# Reading a lipocalin surface, one mutation at a time

## The target and its site

The target is a lipocalin-like domain-containing protein from the bacterium Salegentibacter, and the sequence shown may be one domain of it. Lipocalins are typically small β-barrels, many of which carry greasy small molecules.

Target sequence: MKLQFSLCFLFLSIGVCAQQTQDLEGTWRWTSPNGEDNFELTLEYIDGSKIRGKHCSVFHNGEKMDCQKRENDYSINLIKIAKNIYDGTIESRYSATSGRIRVQYHPQDVSLSFVLKAYPPGEFYLPDRALLYR

The binder is a minibinder of 67 residues, and its two helices do most of the work at the interface.

Starting design: MRGATKAERLKGAALDAKDELRNVMDALAEAIANGGRMTDEEKSDLEFYIREFREALDEIEKILREN

Folding the sequences together gives this model.
């Protein structure tokens, strides 16, 4: 723990280097109860309050795909609105239309809830609600 | 706008209410465990959760009034 001073080494702002929590960072997965639909989110922080991300849906046993196609082409943008709760948008890569979403992190069970608050106006293959895990 | 049918919209609003009630209860449980003390940020978050819960209940009532 003497390297704890290395953690506080630069005395950069308290949360910038060593103390920043990135609980939503990474890849989260969901499978529908009948096993036919799969949904994946890959999230990364832009800063302490903003998250961007990519998604991939493989629905109807693989017949329908709504997936991010290019590196650095983000379909998801989120802004923190309360502790562990982010609101934002997802763009369907099937129709190129966007819906509104809420994403909430649940630290007790290490899960991520995803809710479509407003549907994309075009055709999409995204879950209405999903509870995702790493 | 979510769901096309009255039943689908009602289900969505009910699940929204459930989600926000969970957030309210978790925030209150944490405050109670801390002797009733809350930071300004914690109070602001709780106020947000309460507003969202109320809005979800209002939506349920609105849907039930539709023919």
């Amino acid at each position: 723990m003497k390297l704890q001073f290395s953690l506080c080494f630069l005395f950069l702002s308290i949360g910038v280097c060593a103390q920043q929590t990135q609980d939503l960072e990474g890849t989260w997965r969901w499978t529908s109860p009948n096993g036919e639909d799969n949904f994946e989110l890959t999230l990364e922080y832009i800063d302490g309050s903003k998250i961007r991300g990519k998604h991939c849906s493989v629905f109807h046993n693989g017949e329908k795909m709504d997936c991010q196609k290019r590196e650095n082409d983000y379909s998801i943008n989120l802004i923190k609105i309360a502790k562990n709760i982010y609101d934002g948008t997802i763009e369907s890569r099937y129709s190129a239309t966007s819906g509104r979403i809420r994403v909430q992190y649940h630290p007790q069970d290490v899960s991520l809830s995803f809710v479509l608050k407003a549907y994309p106006p075009g055709e999409f293959y995204l879950p209405d609600r999903a509870l995702l895990y790493r | 706008m979510r769901g096309a049918t009255k039943a689908e919209r009602l289900k969505g609003a009910a699940l929204d209410a459930k989600d926000e009630l969970r957030n309210v209860m978790d925030a209150l449980a944490e405050a109670i465990a801390n002797g009733g003390r809350m930071t300004d940020e914690e109070k602001s978050d709780l106020e947000f959760y309460i507003r969202e819960f109320r809005e979800a209940l209002d939506e349920i009532e609105k849907i039930l009034r539709e023919n």

No laboratory measurements enter this account: the structures and the effects on binding are all computed.

The site on the target is mixed. Its strands offer a nonpolar patch (Ile81, Ala82, Ile85), a polar stretch (Gln104, His106, Ser113) and two basic residues, Arg102 and Arg129. Loops add Lys83, Gln108, Asp109, Tyr119, Phe124 and Asp128.

In the starting model, helix 1 of the binder places Asp16 and Asp19 in salt bridges with target Arg129, and Glu20 in one with target Arg102. Helix 2 lays Phe48 on Ile81 and Ala82 and Tyr49 on Ile85, while its Glu52 also pairs with Arg102. Each variant below is compared with the template, the best design so far.

## The N-terminal loop and the middle of the helices

The first variant carries two mutations in the binder's N-terminal loop, Arg2Lys and Gly3Asp. It is inferior by the score, so the template stays. Arg2 hydrogen-bonds to the backbone of target Leu116 and lies against Lys117 and Tyr119, despite the like charge of Lys117 and Arg129 nearby. Lys2 keeps the positive charge but only grazes Tyr119, and Asp3 finds no lasting partner. The lost Arg2 contacts may explain the result, though the two mutations cannot be separated.

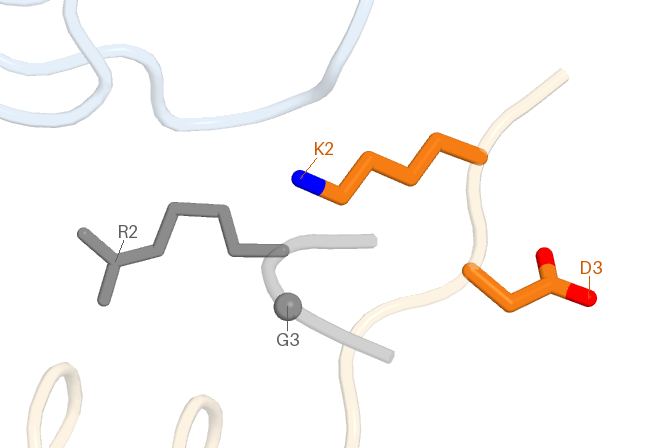
Close-up of Arg2Lys and Gly3Asp, with old side chains gray, new ones orange and the earlier binder laid onto the new pose; target residues, blue in these close-ups, are too far away to be drawn. Each close-up shows one of several predicted models, with close polar atoms joined by dashes; a bond that most other predictions lack is treated as absent in the text.

Ser44Ala sits on helix 2. Predicted binding is essentially unchanged, and the template is kept. Neither serine nor alanine has a steady contact with the target here, which fits the flat result.

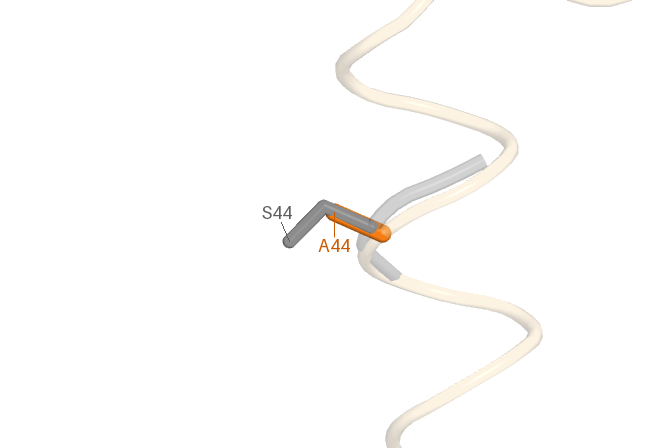
Close-up of Ser44Ala on helix 2, with no target residue near enough to be drawn.

Glu20Met falls in the middle of helix 1. It brings a predicted gain and becomes the new template. Glu20 gives up its salt bridge with Arg102, and Met20 rests on Ile85 instead. The whole pose shifts: Phe48 now reaches Ile85 too, and Tyr49 hydrogen-bonds to the backbone of Lys83. In exchange, Leu15 loses its contact with Arg129, and the salt bridges from Asp16 to Lys117 and from Asp19 to Arg129 disappear. A likely reason for the gain is that a nonpolar side chain suits nonpolar Ile85 better than a charged one does.

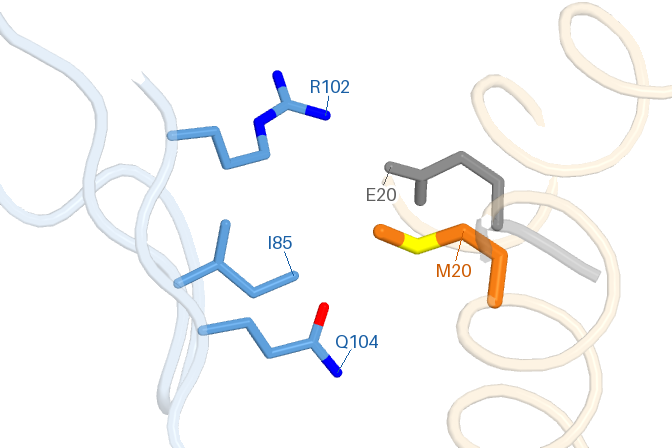
Close-up of Glu20Met beside target residues Ile85, Arg102 and Gln104.

Arg2Tyr returns to the N-terminal loop. The score barely moves, so the mutation is not carried forward. In the shifted pose Arg2 lies against target Phe124, whereas Tyr2 makes only slight contact with Tyr119. One loose contact replaces another, and this end of the binder seems to contribute little.

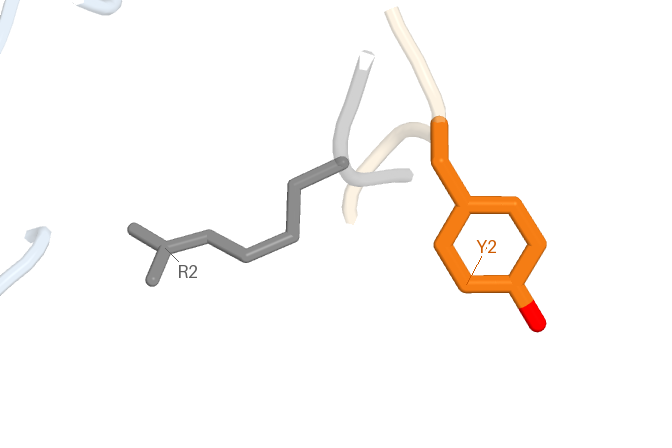
Close-up of Arg2Tyr, with the earlier binder laid onto the new pose and no target residue near enough to be drawn.

## Helix 2 over the nonpolar patch, and the chain's first residue

Asp45Gln changes a helix 2 residue at the edge of the nonpolar patch. The predicted loss is large, and the template stands. Asp45 touches Ala82 and hydrogen-bonds to the backbone of Lys83. Gln45 keeps that hydrogen bond and lies along Lys83, but Met20 and Phe48 come away from Ile85, and Tyr49 loses its bond to the Lys83 backbone. Salt bridges from Asp16 to Lys117 and from Asp19 to Arg129 return without making up the difference. Gln45 has no negative charge to set against basic Lys83, which may be part of the cost.

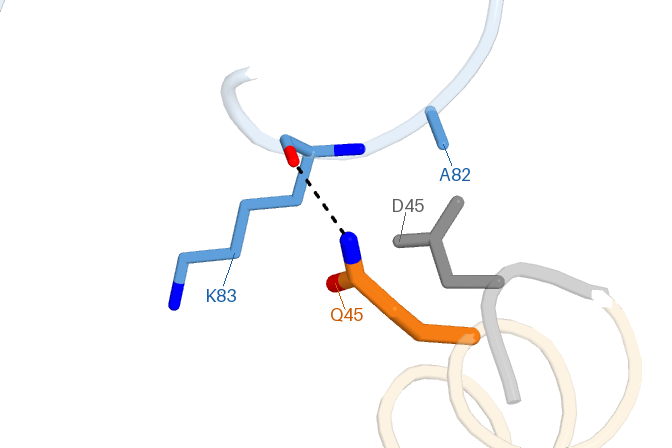
Close-up of Asp45Gln beside target residues Ala82 and Lys83.

Met1Val alters the first residue of the chain. Predicted binding stays about level, and the template is unchanged. Met1 lies against Tyr119; Val1 touches both Tyr119 and Phe124, and elsewhere Arg22 gains a hydrogen bond to His106. One nonpolar side chain stands in for another, so a small effect is unsurprising.

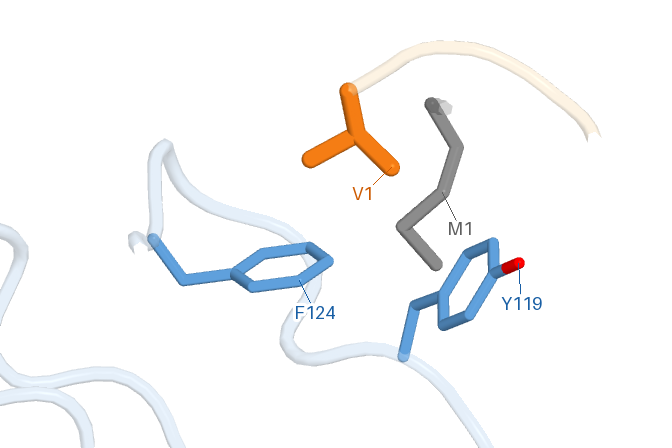
Close-up of Met1Val near target residues Tyr119 and Phe124, with the earlier binder laid onto the new pose.

Phe48Tyr adds a single hydroxyl group on helix 2. Predicted binding is weaker, and Phe48 remains in the template. On paper the contacts look richer: Tyr48 still covers Ile81, Ala82 and Ile85, and it gains a hydrogen bond to Arg102. The contact list therefore does not explain the loss, but a polar group placed among nonpolar neighbors is a plausible cause.

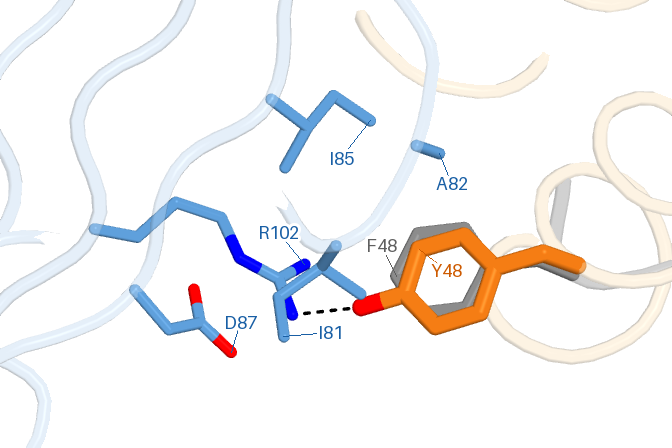
Close-up of Phe48Tyr among target residues Ile81, Ala82, Ile85, Asp87 and Arg102.

## Helix 1 from His106 to Arg129

The next variant pairs two helix 1 mutations, Asp19Phe and Ala29Ser. It is superior by the score, and both mutations enter the template. Asp19 only skims Gln104, His106 and Ser113, while Phe19 settles against His106. Residue 29 has no steady contact before or after. Arg22 picks up Gln108, and Asn23 loses its hydrogen bond to Gln104. An aromatic ring meeting the aromatic ring of histidine is a reasonable source of the gain, but the pair was never split, so the credit remains shared.

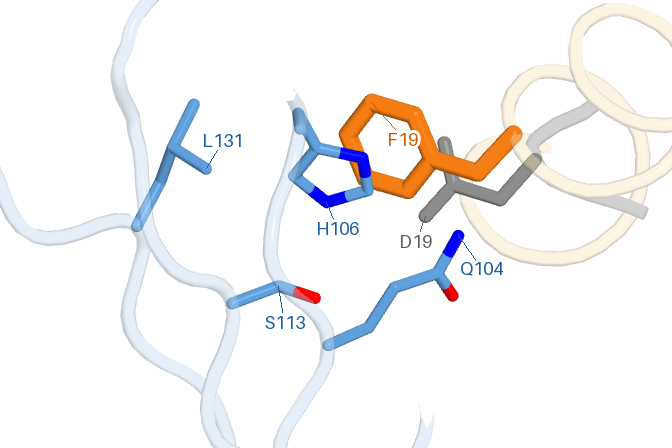
Close-up of Asp19Phe near target residues Gln104, His106, Ser113 and Leu131.

Gly12Trp and Met20Phe arrive together, both on helix 1. Affinity is expected to fall sharply, and neither mutation is kept. Gly12 hardly meets Arg129, whereas Trp12 covers Arg129 and Ala130. Phe20 holds the same Ile85 contact as Met20. Phe19 also gains Gln104, and the backbone of Arg2 hydrogen-bonds to Asp128. Nothing in these contacts accounts for the drop; added bulk is one possible cause.

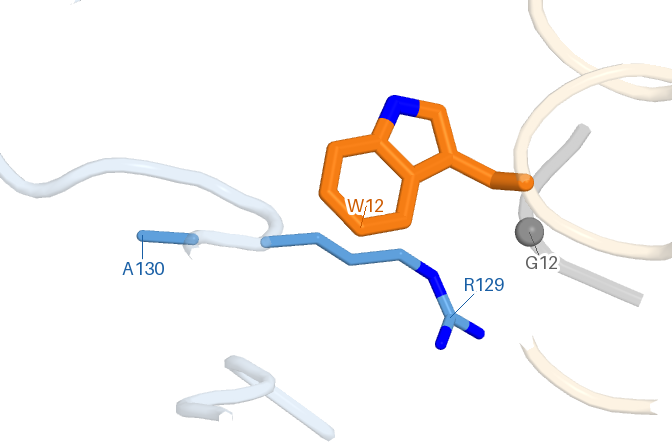
Close-up of Gly12Trp beside target residues Arg129 and Ala130.

Gly12Val comes with Glu52Ala, one mutation on each helix. Predicted binding is much weaker, and the template holds. Val12 reaches Val115, while Ala52 loses the salt bridge that Glu52 makes with Arg102. Asp16 also drops its salt bridge with Arg129, and Arg22 leaves Gln108. Ala4 and Glu8 gain contacts with Tyr119, though Glu8 ends up near like-charged Asp128. The loss of charge pairing is a likely contributor, but the two mutations cannot be told apart.

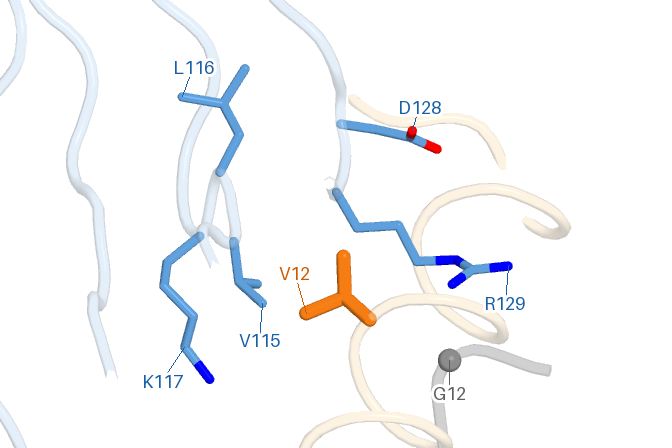
Close-up of Gly12Val near target residues Val115, Leu116, Lys117, Asp128 and Arg129.

Phe19Arg and Phe48Glu replace an aromatic residue on each helix with a charged one. The result is a large predicted loss, and both phenylalanines stay. The model no longer settles on a trustworthy placement for the binder, so its contacts cannot be read. Phe19 lies against His106 and Phe48 covers Ile81, Ala82 and Ile85; charge is probably a poor substitute, at least on the nonpolar patch.

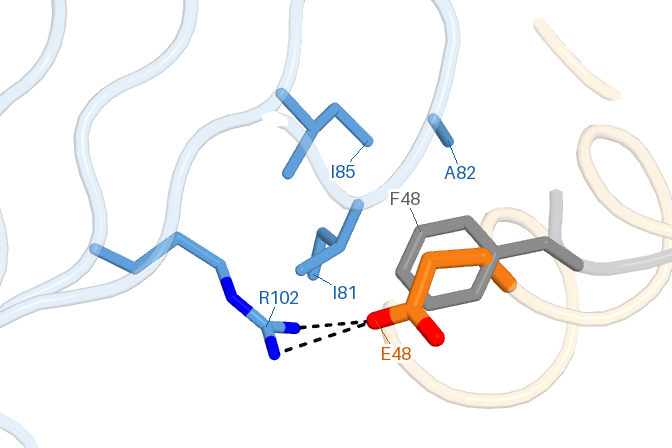
Close-up of Phe48Glu near target residues Ile81, Ala82, Ile85 and Arg102.

## Around Ile85, and the neighbors on either side

Gly12Trp is now tried alone. Predicted binding hardly changes, and the template keeps its glycine. Trp12 again covers Arg129 and Ala130, and Arg22 gains a hydrogen bond to Gln108. More contact at this spot does not appear to buy anything.

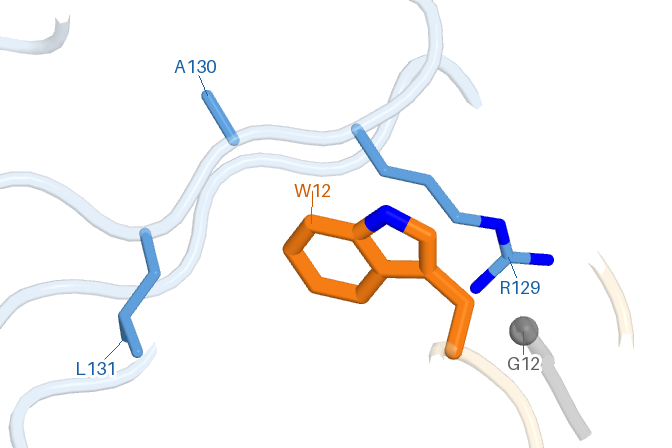
Close-up of Gly12Trp, the single mutation, near target residues Arg129, Ala130 and Leu131.

Met20Phe is likewise tried alone. It is expected to reduce affinity, so Met20 stays. Both side chains touch Ile85, and Arg22 gains a hydrogen bond to Gln108, so the contacts do not reveal the cost. The bulkier, stiffer ring may simply fit less well. With Gly12Trp roughly neutral by itself, Met20Phe looks like the more harmful half of the earlier pair, although that pair fared worse than either mutation alone.

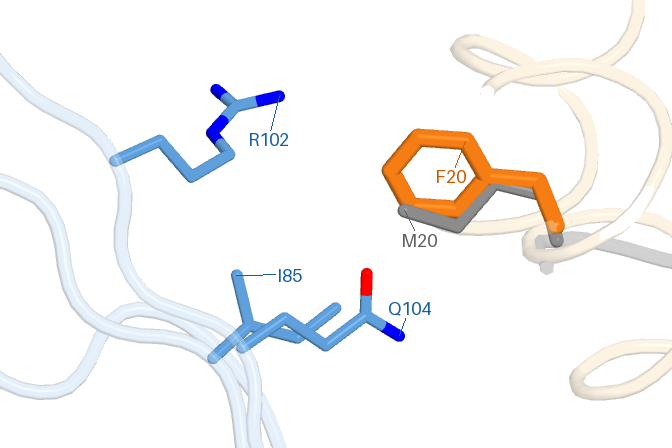
Close-up of Met20Phe near target residues Ile85, Arg102 and Gln104.

Asp26Glu lengthens an acidic side chain on helix 1. The score is nearly flat, and the template is unchanged. Both residues hydrogen-bond to Gln108, and with charge and partner preserved, little difference would be expected.

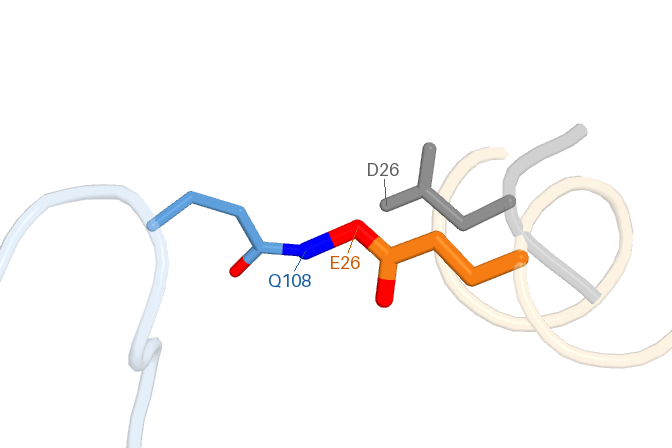
Close-up of Asp26Glu beside target residue Gln108.

Tyr49Phe removes a hydroxyl group on helix 2. Predicted binding is stronger, and Phe49 joins the template. Tyr49 touches Ile85 and hydrogen-bonds to the backbone of Lys83. Phe49 gives up that bond but lies over both Ala82 and Ile85. The fully nonpolar ring probably suits this patch better, enough to outweigh one hydrogen bond.

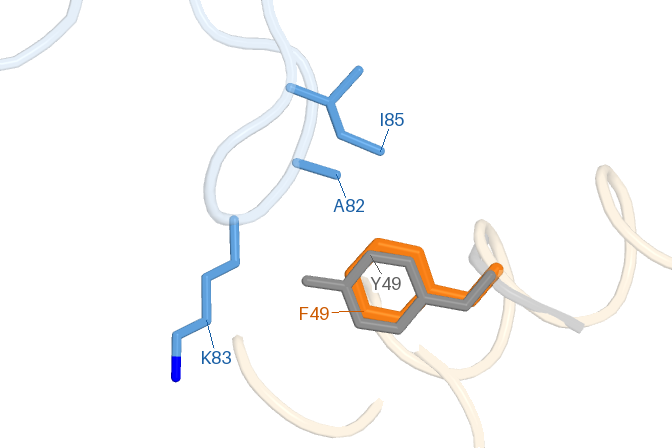
Close-up of Tyr49Phe near target residues Ala82, Lys83 and Ile85.

Phe19Met swaps the aromatic ring on helix 1 for a flexible chain. There is a predicted loss, and Phe19 is retained. Met19 touches Gln104 as well as His106, so the number of partners is not the issue. Losing the aromatic ring next to His106 may be.

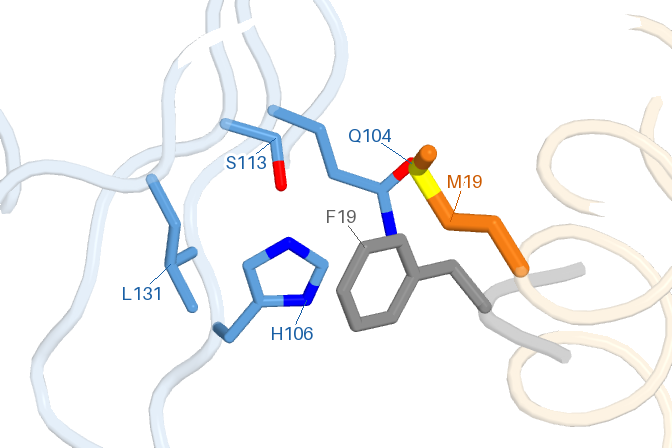
Close-up of Phe19Met near target residues Gln104, His106, Ser113 and Leu131.

Met20Phe is tested once more, now on the template that carries Phe49. This time the predicted loss is large, and Met20 stays. The pose shifts: Phe20 leaves Ile85 for Arg102, and Phe19 leaves His106 for Ile85. Asp16 trades its salt bridge with Arg129 for one with Arg102, Arg22 loses Gln108, and Lys11 gains a hydrogen bond to Tyr119. The larger ring seems to displace its neighbors from their places.

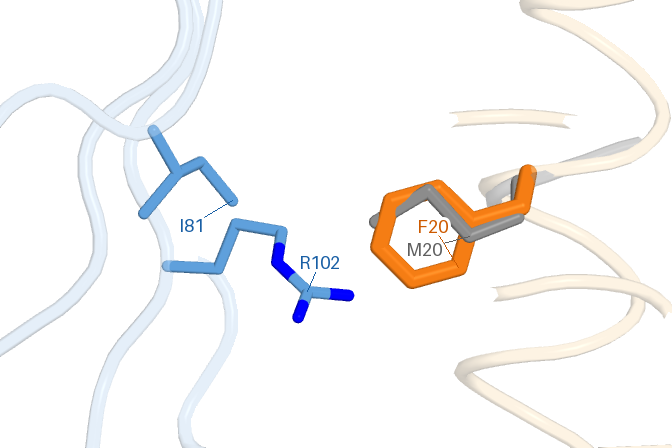
Close-up of Met20Phe near target residues Ile81 and Arg102, with the earlier binder laid onto the new pose.

## The best design

The best design carries Asp19Phe, Glu20Met, Ala29Ser and Tyr49Phe. Its predicted gain over the starting design is large, and its modelled interface is confident.

Best design: MRGATKAERLKGAALDAKFMLRNVMDALSEAIANGGRMTDEEKSDLEFFIREFREALDEIEKILREN

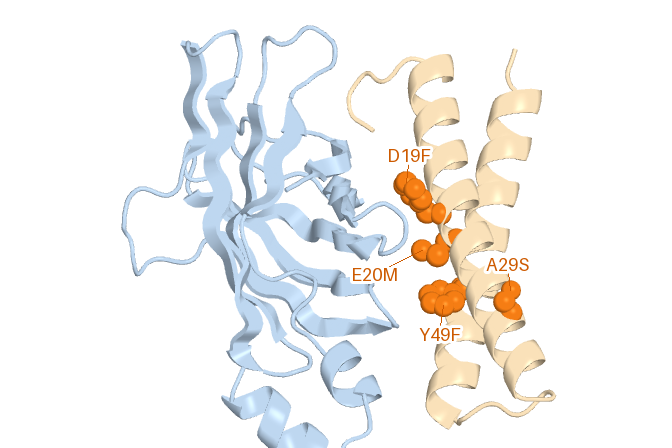
The whole complex, with the target pale blue, the binder pale orange and the side chains that differ from the start shown as orange spheres.

## What this target wants from a binder

The predictions favor a nonpolar core facing Ile81, Ala82 and Ile85. Phenylalanine does best at 48 and 49, where tyrosine scores lower at both positions. Position 20 favors methionine: glutamate is worse, and phenylalanine loses each time it is tried.

Beside that core, position 19 favors an aromatic residue against His106. Phenylalanine beats methionine there, though its advantage over aspartate was seen only alongside Ala29Ser.

Around the core, the predictions favor acids facing basic residues. Asp45, next to Lys83, should not become glutamine. Glu52 pairs with Arg102 and looks worth keeping, although its removal was tested only together with Gly12Val. Asp16 pairs with Arg129, and Arg22 and Asn23 reach the polar stretch and nearby loop, but none of these three was mutated directly. At 26, either acid serves Gln108.

The N-terminal loop and position 44 tolerate single changes, and tryptophan at 12 adds contact without a predicted benefit. What to avoid is polarity or charge over the nonpolar patch, a bulky ring at 20, and the assumption that more contacts mean stronger predicted binding.